Student: The target is a helix-turn-helix domain-containing protein from Bacillaceae: MTKFVFANVDELREFMDKEVITTSEAIEIIGCSRQNLKQLVDHKTLNPIKSTNRDRLFLRKDIEGYKKKR

The starting antibody Fv, numbered sequentially along each chain, is: VH: EVQLVESGGGLVQPGGSLRLSCAASGLTVSDYSMRWVRQAPGKGLEWVSLINAVGQIFYADSVKGRFIISRHNSKNILYLQMNSLRAEDTAVYFCARAGRYLGLDVWGQGTAVTVSA VL: DIQLTQSPSFLSASVGDRVTITCRASQGIEKDLAWYQQKPGRAPKLLIYAASKLQSGVPSRFSGSGSGTVFTLTISSLQPEDFATYYCQQSYSDYTTFGQGTKLEIK

A model of the two together, with the target as the first chain:
Amino acid sequence: MTKFVFANVDELREFMDKEVITTSEAIEIIGCSRQNLKQLVDHKTLNPIKSTNRDRLFLRKDIEGYKKKR
Amino acid sequence: EVQLVESGGGLVQPGGSLRLSCAASGLTVSDYSMRWVRQAPGKGLEWVSLINAVGQIFYADSVKGRFIISRHNSKNILYLQMNSLRAEDTAVYFCARAGRYLGLDVWGQGTAVTVSA
Amino acid sequence: DIQLTQSPSFLSASVGDRVTITCRASQGIEKDLAWYQQKPGRAPKLLIYAASKLQSGVPSRFSGSGSGTVFTLTISSLQPEDFATYYCQQSYSDYTTFGQGTKLEIK
Repeated sequence: MTKFVFANVDELREFMDKEVITTSEAIEIIGCSRQNLKQLVDHKTLNPIKSTNRDRLFLRKDIEGYKKKR
Repeated sequence: EVQLVESGGGLVQPGGSLRLSCAASGLTVSDYSMRWVRQAPGKGLEWVSLINAVGQIFYADSVKGRFIISRHNSKNILYLQMNSLRAEDTAVYFCARAGRYLGLDVWGQGTAVTVSA
Repeated sequence: DIQLTQSPSFLSASVGDRVTITCRASQGIEKDLAWYQQKPGRAPKLLIYAASKLQSGVPSRFSGSGSGTVFTLTISSLQPEDFATYYCQQSYSDYTTFGQGTKLEIK
């Protein structure tokens, strides 16, 4: 079980800026279409950490790990 | 500095085969979604095939089952094996790299393929 | 497949004119649209990505707009070097398609 601990809000901001990415950023890393990324999420191949009506947020490590596995 | 160079085009009879090569410099082919795009004489651009950074491959319906995209990572070359060629495959073939937001920001000069009896 | 239809297919305009080219998608593609310029005998050149983002090195007279199904490329003041054919391309789908092209000639 991975735990994330932040000493202050600035560490959280840095983590969000570096380690949490949007759908558009994930597409650029994988090189897949938006439609394909949606299918990967729908089939639970990739699991966003947060979803909204219009976007999903991912851990960078999950996206990079998916890229390396292929 | 970043460059793609196609080769392997030529004249071939219908039913024949050709392999196109796209040599890359200044970029690593396996890091990007790489594309083949063709243009028949006097016609528009037509996407042919892609291989993305995770190795997924897609083909236009017009070439599916006849063309095979591949890459050689240590040589840094993208290939298009074209089999069962038809007159309608006559075109200039470009290779291209998808960059930010999958815009095709690097293109080769193209290599011409003519399929004629 | 997602079809892209450009209008007009052919356009004649004068230096200094404002020119608008439209690309219509057969289904919603969000902002996953790029515009390219191609001169005869040359490879295409990326102008606009993500519907509205200007590619590095492209003159600021080029702009793009739109979302969903209707997109426009605008040249605010046409220059002699803008003679070319313009293509849109969607990247929303893995079966990434181009529009049929718009040939721009100077009057």

Tutor: Every structure and outcome here is a computed prediction, untested by experiment.

Student: The first trial changes heavy-chain alanine 53 to phenylalanine and light-chain glutamate 30 to tyrosine. Ala53 grazes target Ile29, Ile30 and Lys67, while Glu30 forms a salt bridge with target Arg34. Would binding get stronger?

Tutor: No, it is predicted to weaken sharply, with no reliable pose. Losing the charge pair or crowding position 53 could each be responsible.

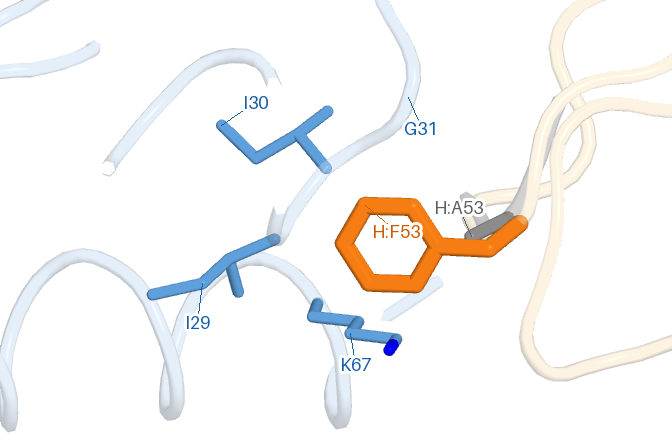
Heavy-chain alanine 53 to phenylalanine, overlaid on the earlier pose near target Ile29, Ile30, Gly31 and Lys67, with the old side chain gray, the new orange and the target blue. In every panel, a dashed line is a polar contact in that particular model; the discussion ignores those that don't recur across predictions.

Student: Light-chain Asp94 hydrogen-bonds to target Ser33 and rests against Asn36. True or false: aspartate 94 to alanine changes binding very little.

Tutor: False; predicted binding deteriorates greatly, and the placement becomes uncertain. Alanine's side chain cannot hydrogen-bond, so the carboxylate is probably an anchor.

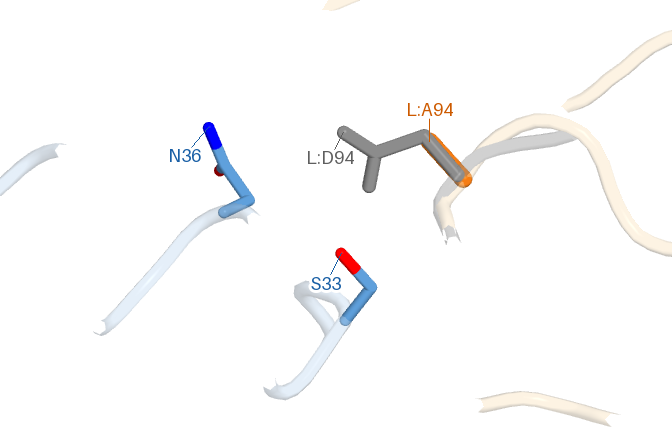
Light-chain aspartate 94 to alanine, overlaid on the earlier pose beside target Ser33 and Asn36.

Student: Heavy-chain Val54 lies against target Ile30, Tyr66, Lys67 and Arg70. Light-chain Tyr92 meets target Arg34 and Gln35. Gain, loss or no change from valine 54 to tryptophan with tyrosine 92 to lysine?

Tutor: A large predicted loss, without a trustworthy pose. Tryptophan may be too bulky, or lysine may repel Arg34.

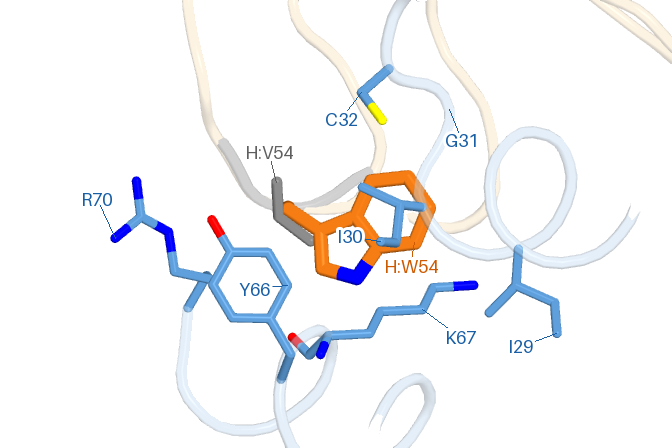
Heavy-chain valine 54 to tryptophan, overlaid on the earlier pose near target Ile30, Tyr66, Lys67 and Arg70.

Student: Light-chain Tyr95 has no consistent target contact. Would tyrosine 95 to histidine strengthen binding?

Tutor: No, it is expected to stay about the same. Histidine makes no lasting contact either, and the starting design remains the incumbent.

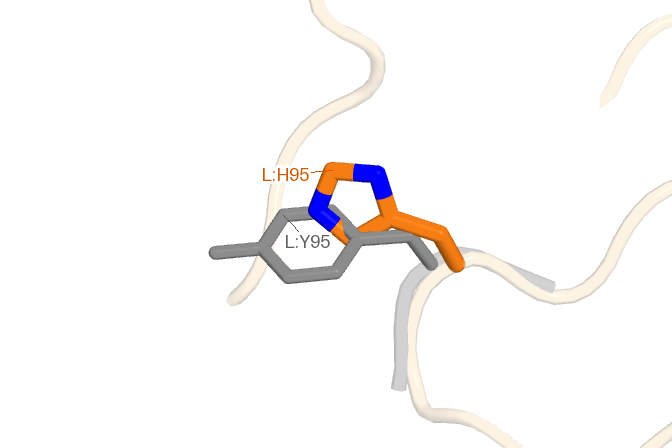
Light-chain tyrosine 95 to histidine, with no target residue close enough to draw.

Student: Heavy-chain Asn52 brushes target Ile30, Gly31 and Cys32. True or false: asparagine 52 to tyrosine makes little difference.

Tutor: False; modelled binding improves, giving a new incumbent. Tyrosine covers target Gly31, Cys32 and Asn36 and hydrogen-bonds to the Ser33 backbone. Heavy-chain Leu102 gains target Cys32, though some neighbouring contacts disappear. A broad ring with a polar tip seems to suit this loop, offering both packing and a partner for its backbone.

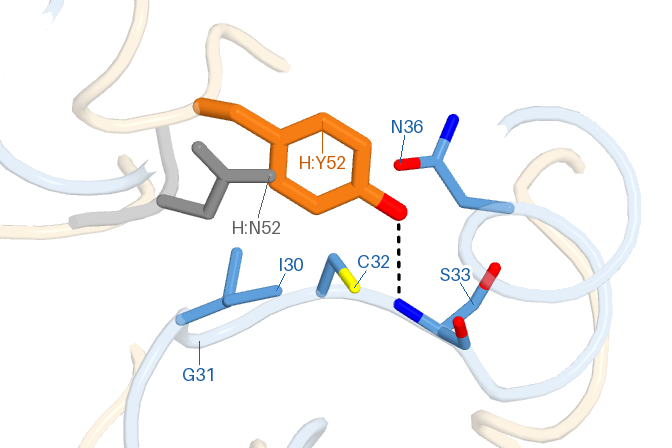
Heavy-chain asparagine 52 to tyrosine, with target Ile30 through Ser33 and Asn36.

Student: Heavy-chain Ser33 now just skims target Gly31. Gain, loss or no change from serine 33 to asparagine?

Tutor: A heavy predicted loss, with no dependable pose. So faint a contact hardly explains it, though room beside the loop may be scarce.

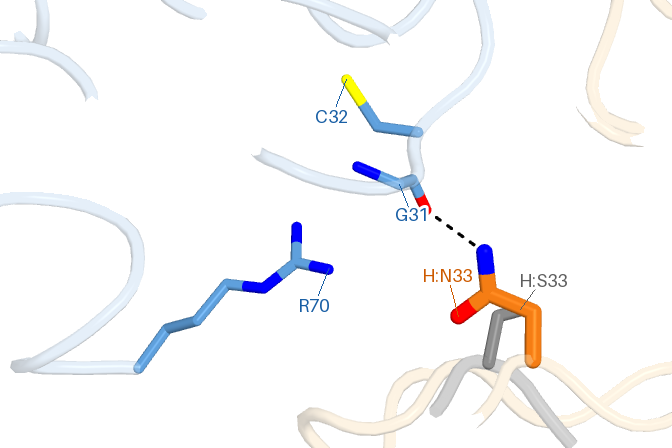
Heavy-chain serine 33 to asparagine, near target Gly31, Cys32 and Arg70.

Student: Heavy-chain Arg100 forms a salt bridge with target Glu28, and heavy-chain Leu102 sits against target Gly31, Cys32 and Ser33. Would arginine 100 to methionine with leucine 102 to tyrosine strengthen binding?

Tutor: No, it is computed to weaken drastically, leaving the pose unresolved. Methionine forfeits the charge and tyrosine may crowd the loop, but their effects cannot be separated.

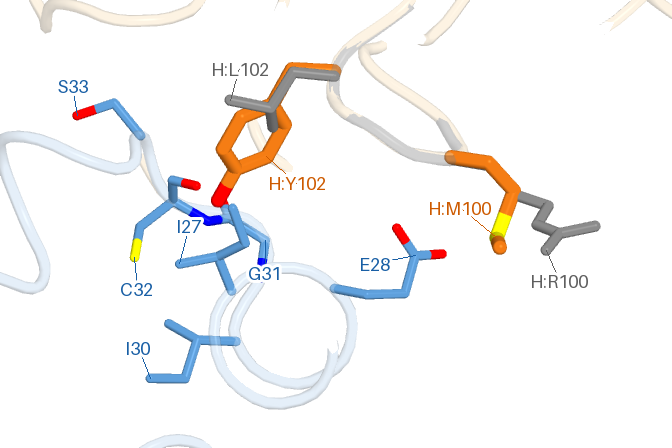
Heavy-chain arginine 100 to methionine and leucine 102 to tyrosine, overlaid on the earlier pose near target Glu28 and Gly31 through Ser33.

Student: Heavy-chain Tyr52 holds target Gly31 through Ser33, plus Asn36. True or false: tyrosine 52 to leucine changes little.

Tutor: False; predicted binding deteriorates. Leucine keeps only Cys32, which heavy-chain Leu102 stops touching. Hydrophobicity alone appears insufficient without tyrosine's reach and hydroxyl.

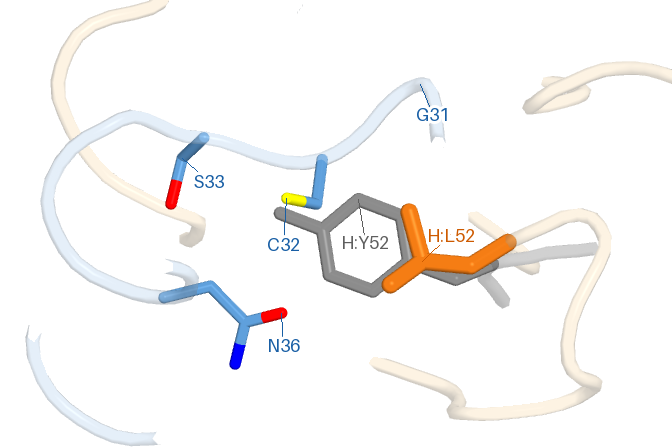
Heavy-chain tyrosine 52 to leucine, with target Gly31 through Ser33 and Asn36.

Student: Heavy-chain Val54 leans on target Tyr66 and Lys67. Heavy-chain Tyr101 lies against target Glu28, also bonding to it through its own backbone. Gain, loss or no change from valine 54 to tyrosine with tyrosine 101 to arginine?

Tutor: A predicted loss. Tyr54 meets target Cys32 and Arg70 instead and hydrogen-bonds to Asn36. Arg101 touches target Ile27 and Glu28 but approaches the likewise positive Arg34, which loses its salt bridge to light-chain Glu30. Either the repulsion or the displaced packing could be the cost.

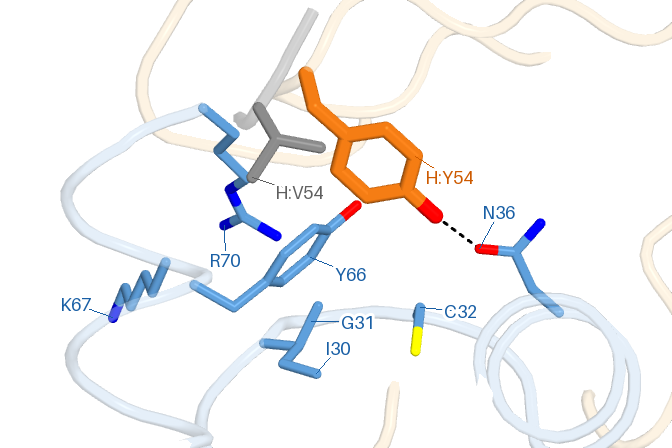
Heavy-chain valine 54 to tyrosine, with target Cys32, Asn36, Tyr66, Lys67 and Arg70.

Student: Heavy-chain Ala53 now grazes target Arg70. Would alanine 53 to glycine strengthen binding?

Tutor: No, it is expected to hold about level. Glycine makes no regular contact, so the methyl group apparently adds little. Alanine stays.

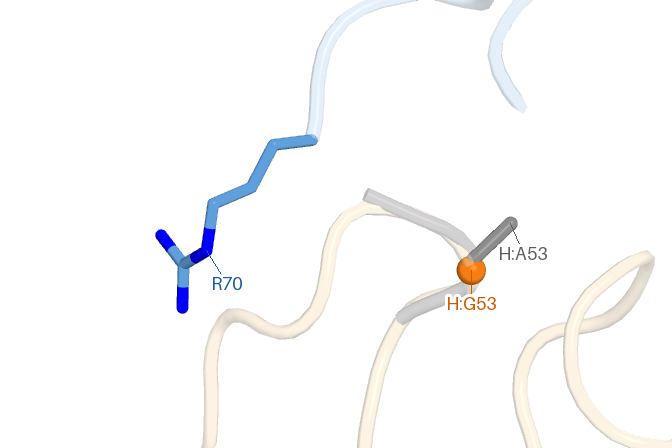
Heavy-chain alanine 53 to glycine, near target Arg70.

Student: Heavy-chain Tyr101 still engages target Glu28, and light-chain Ser91 lightly touches target Ser33 and Arg34. True or false: tyrosine 101 to glycine with serine 91 to threonine changes little.

Tutor: False; computed binding improves, and both edits join the incumbent. Gly101 keeps the backbone hydrogen bond to Glu28, so the ring looks dispensable. Thr91 only brushes Ser33, but light-chain Asp94 gains packing and a hydrogen bond with target Asn36. The loops may settle better, though neither edit can be credited alone.

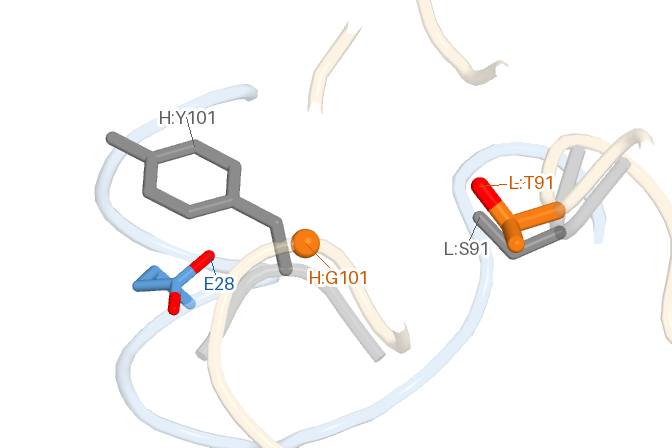
Heavy-chain tyrosine 101 to glycine and light-chain serine 91 to threonine, with target Glu28.

Student: Heavy-chain Asp31 forms a salt bridge with target Arg70. Gain, loss or no change from aspartate 31 to tyrosine?

Tutor: No real change is predicted, although tyrosine finds no stable contact. Arg70 ends the target chain, and a salt bridge to a potentially mobile tail may be worth little.

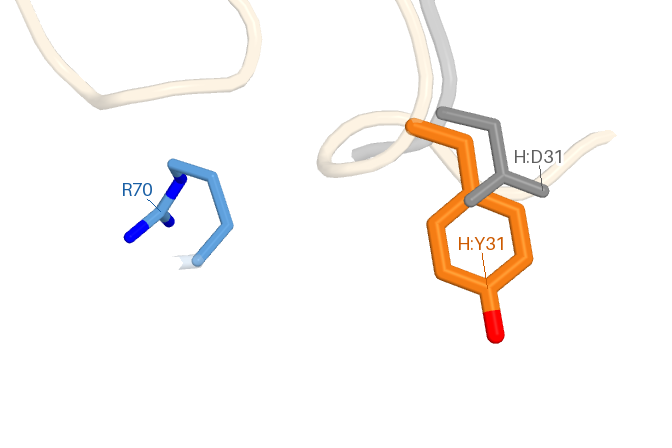
Heavy-chain aspartate 31 to tyrosine, near target Arg70.

Student: The incumbent keeps that salt bridge, with heavy-chain Ala53 also grazing Arg70. Would heavy-chain aspartate 31 to tyrosine together with alanine 53 to glycine strengthen binding?

Tutor: No, predicted binding stays about the same, so neither is kept. Tyr31 now rests on Arg70 and bonds to it through its backbone, while heavy-chain Val54 reaches target Lys69. These tail contacts seem to bring no net benefit.

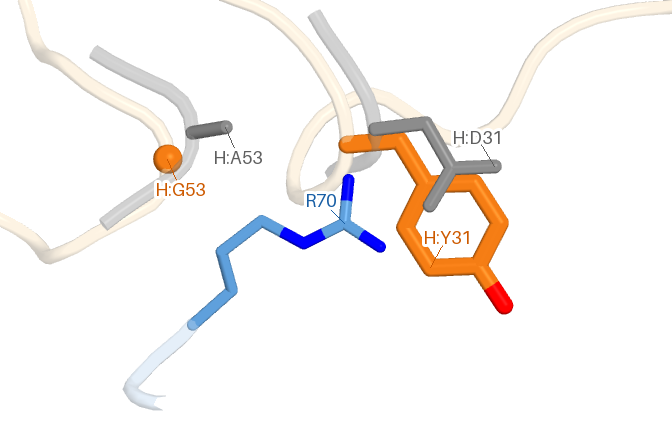
Heavy-chain aspartate 31 to tyrosine and alanine 53 to glycine, near target Arg70.

Student: Heavy-chain Ala53 skims target Arg70, and the backbone of heavy-chain Gly101 bonds to target Glu28. True or false: alanine 53 to arginine with glycine 101 to asparagine changes little.

Tutor: False; modelled binding improves, and both are carried forward. Arg53 lies along target Lys67 and hydrogen-bonds to its backbone, while Asn101 preserves the Glu28 bond. Arginine's long, flexible side chain can reach a backbone carbonyl, a plausible reason, but asparagine may also contribute.

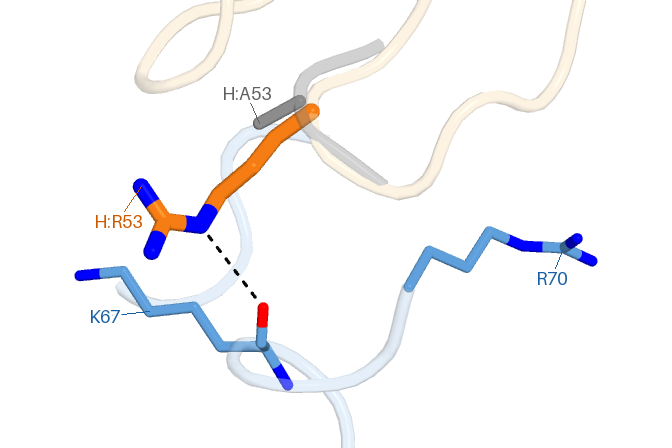
Heavy-chain alanine 53 to arginine, with target Lys67 and Arg70.

Student: Heavy-chain Phe58 makes only glancing contact with target Asn36. Gain, loss or no change from phenylalanine 58 to leucine?

Tutor: A large predicted loss. Leucine has no sustained contact, heavy-chain Tyr52 loses target Asn36 and its bond to the Ser33 backbone, and heavy-chain Val54 leaves target Tyr66. The phenylalanine ring probably braces the binder's loop.

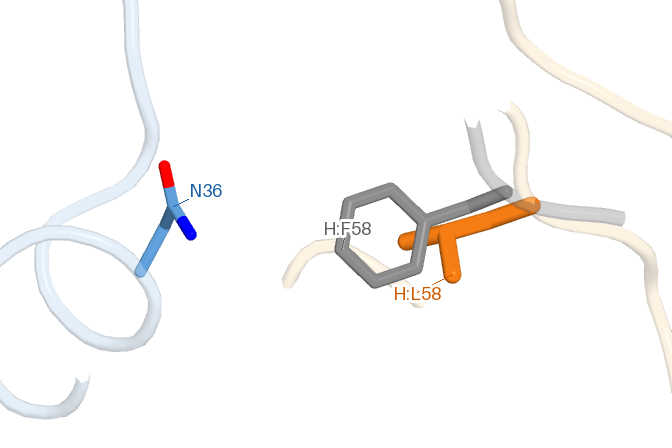
Heavy-chain phenylalanine 58 to leucine, near target Asn36.

Student: Which design is best overall?

Tutor: The one with heavy-chain Tyr52, Arg53 and Asn101 and light-chain Thr91. It is predicted to bind far better than the start, with moderate confidence in its interface. Its sequence is: VH: EVQLVESGGGLVQPGGSLRLSCAASGLTVSDYSMRWVRQAPGKGLEWVSLIYRVGQIFYADSVKGRFIISRHNSKNILYLQMNSLRAEDTAVYFCARAGRNLGLDVWGQGTAVTVSA VL: DIQLTQSPSFLSASVGDRVTITCRASQGIEKDLAWYQQKPGRAPKLLIYAASKLQSGVPSRFSGSGSGTVFTLTISSLQPEDFATYYCQQTYSDYTTFGQGTKLEIK

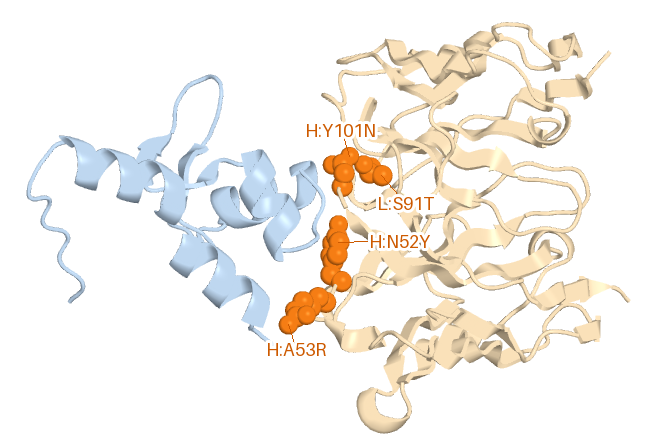
The final complex, with the target pale blue, the binder pale orange and side chains that differ from the start as orange spheres.

Student: What does this target want from a binder?

Tutor: The predictions favor a close fit around target Gly31 through Asn36. In the heavy chain, that means a ring with a hydroxyl at 52, supported by Phe58 and accompanied by Leu102, with Gln56 bonding to target Asn36. Val54 and Arg53 meet target Tyr66 and Lys67, while position 101 seems mainly to need its backbone bond to target Glu28.

In the light chain, they favor Asp94 for hydrogen bonds to target Ser33 and Asn36, with acidic Glu30 and Asp32 and aromatic Tyr92 around target Arg34. Tyr92 and Ser93 also bond to target Gln35.

They argue against removing light-chain Asp94, putting leucine at heavy-chain 52 or 58, or enlarging heavy-chain Ser33 to asparagine. Large rings at heavy-chain 53, 54 or 102 and positive charge near target Arg34 are also suspect, though that evidence comes only from paired edits. Contacts with target Arg70 appear to offer little.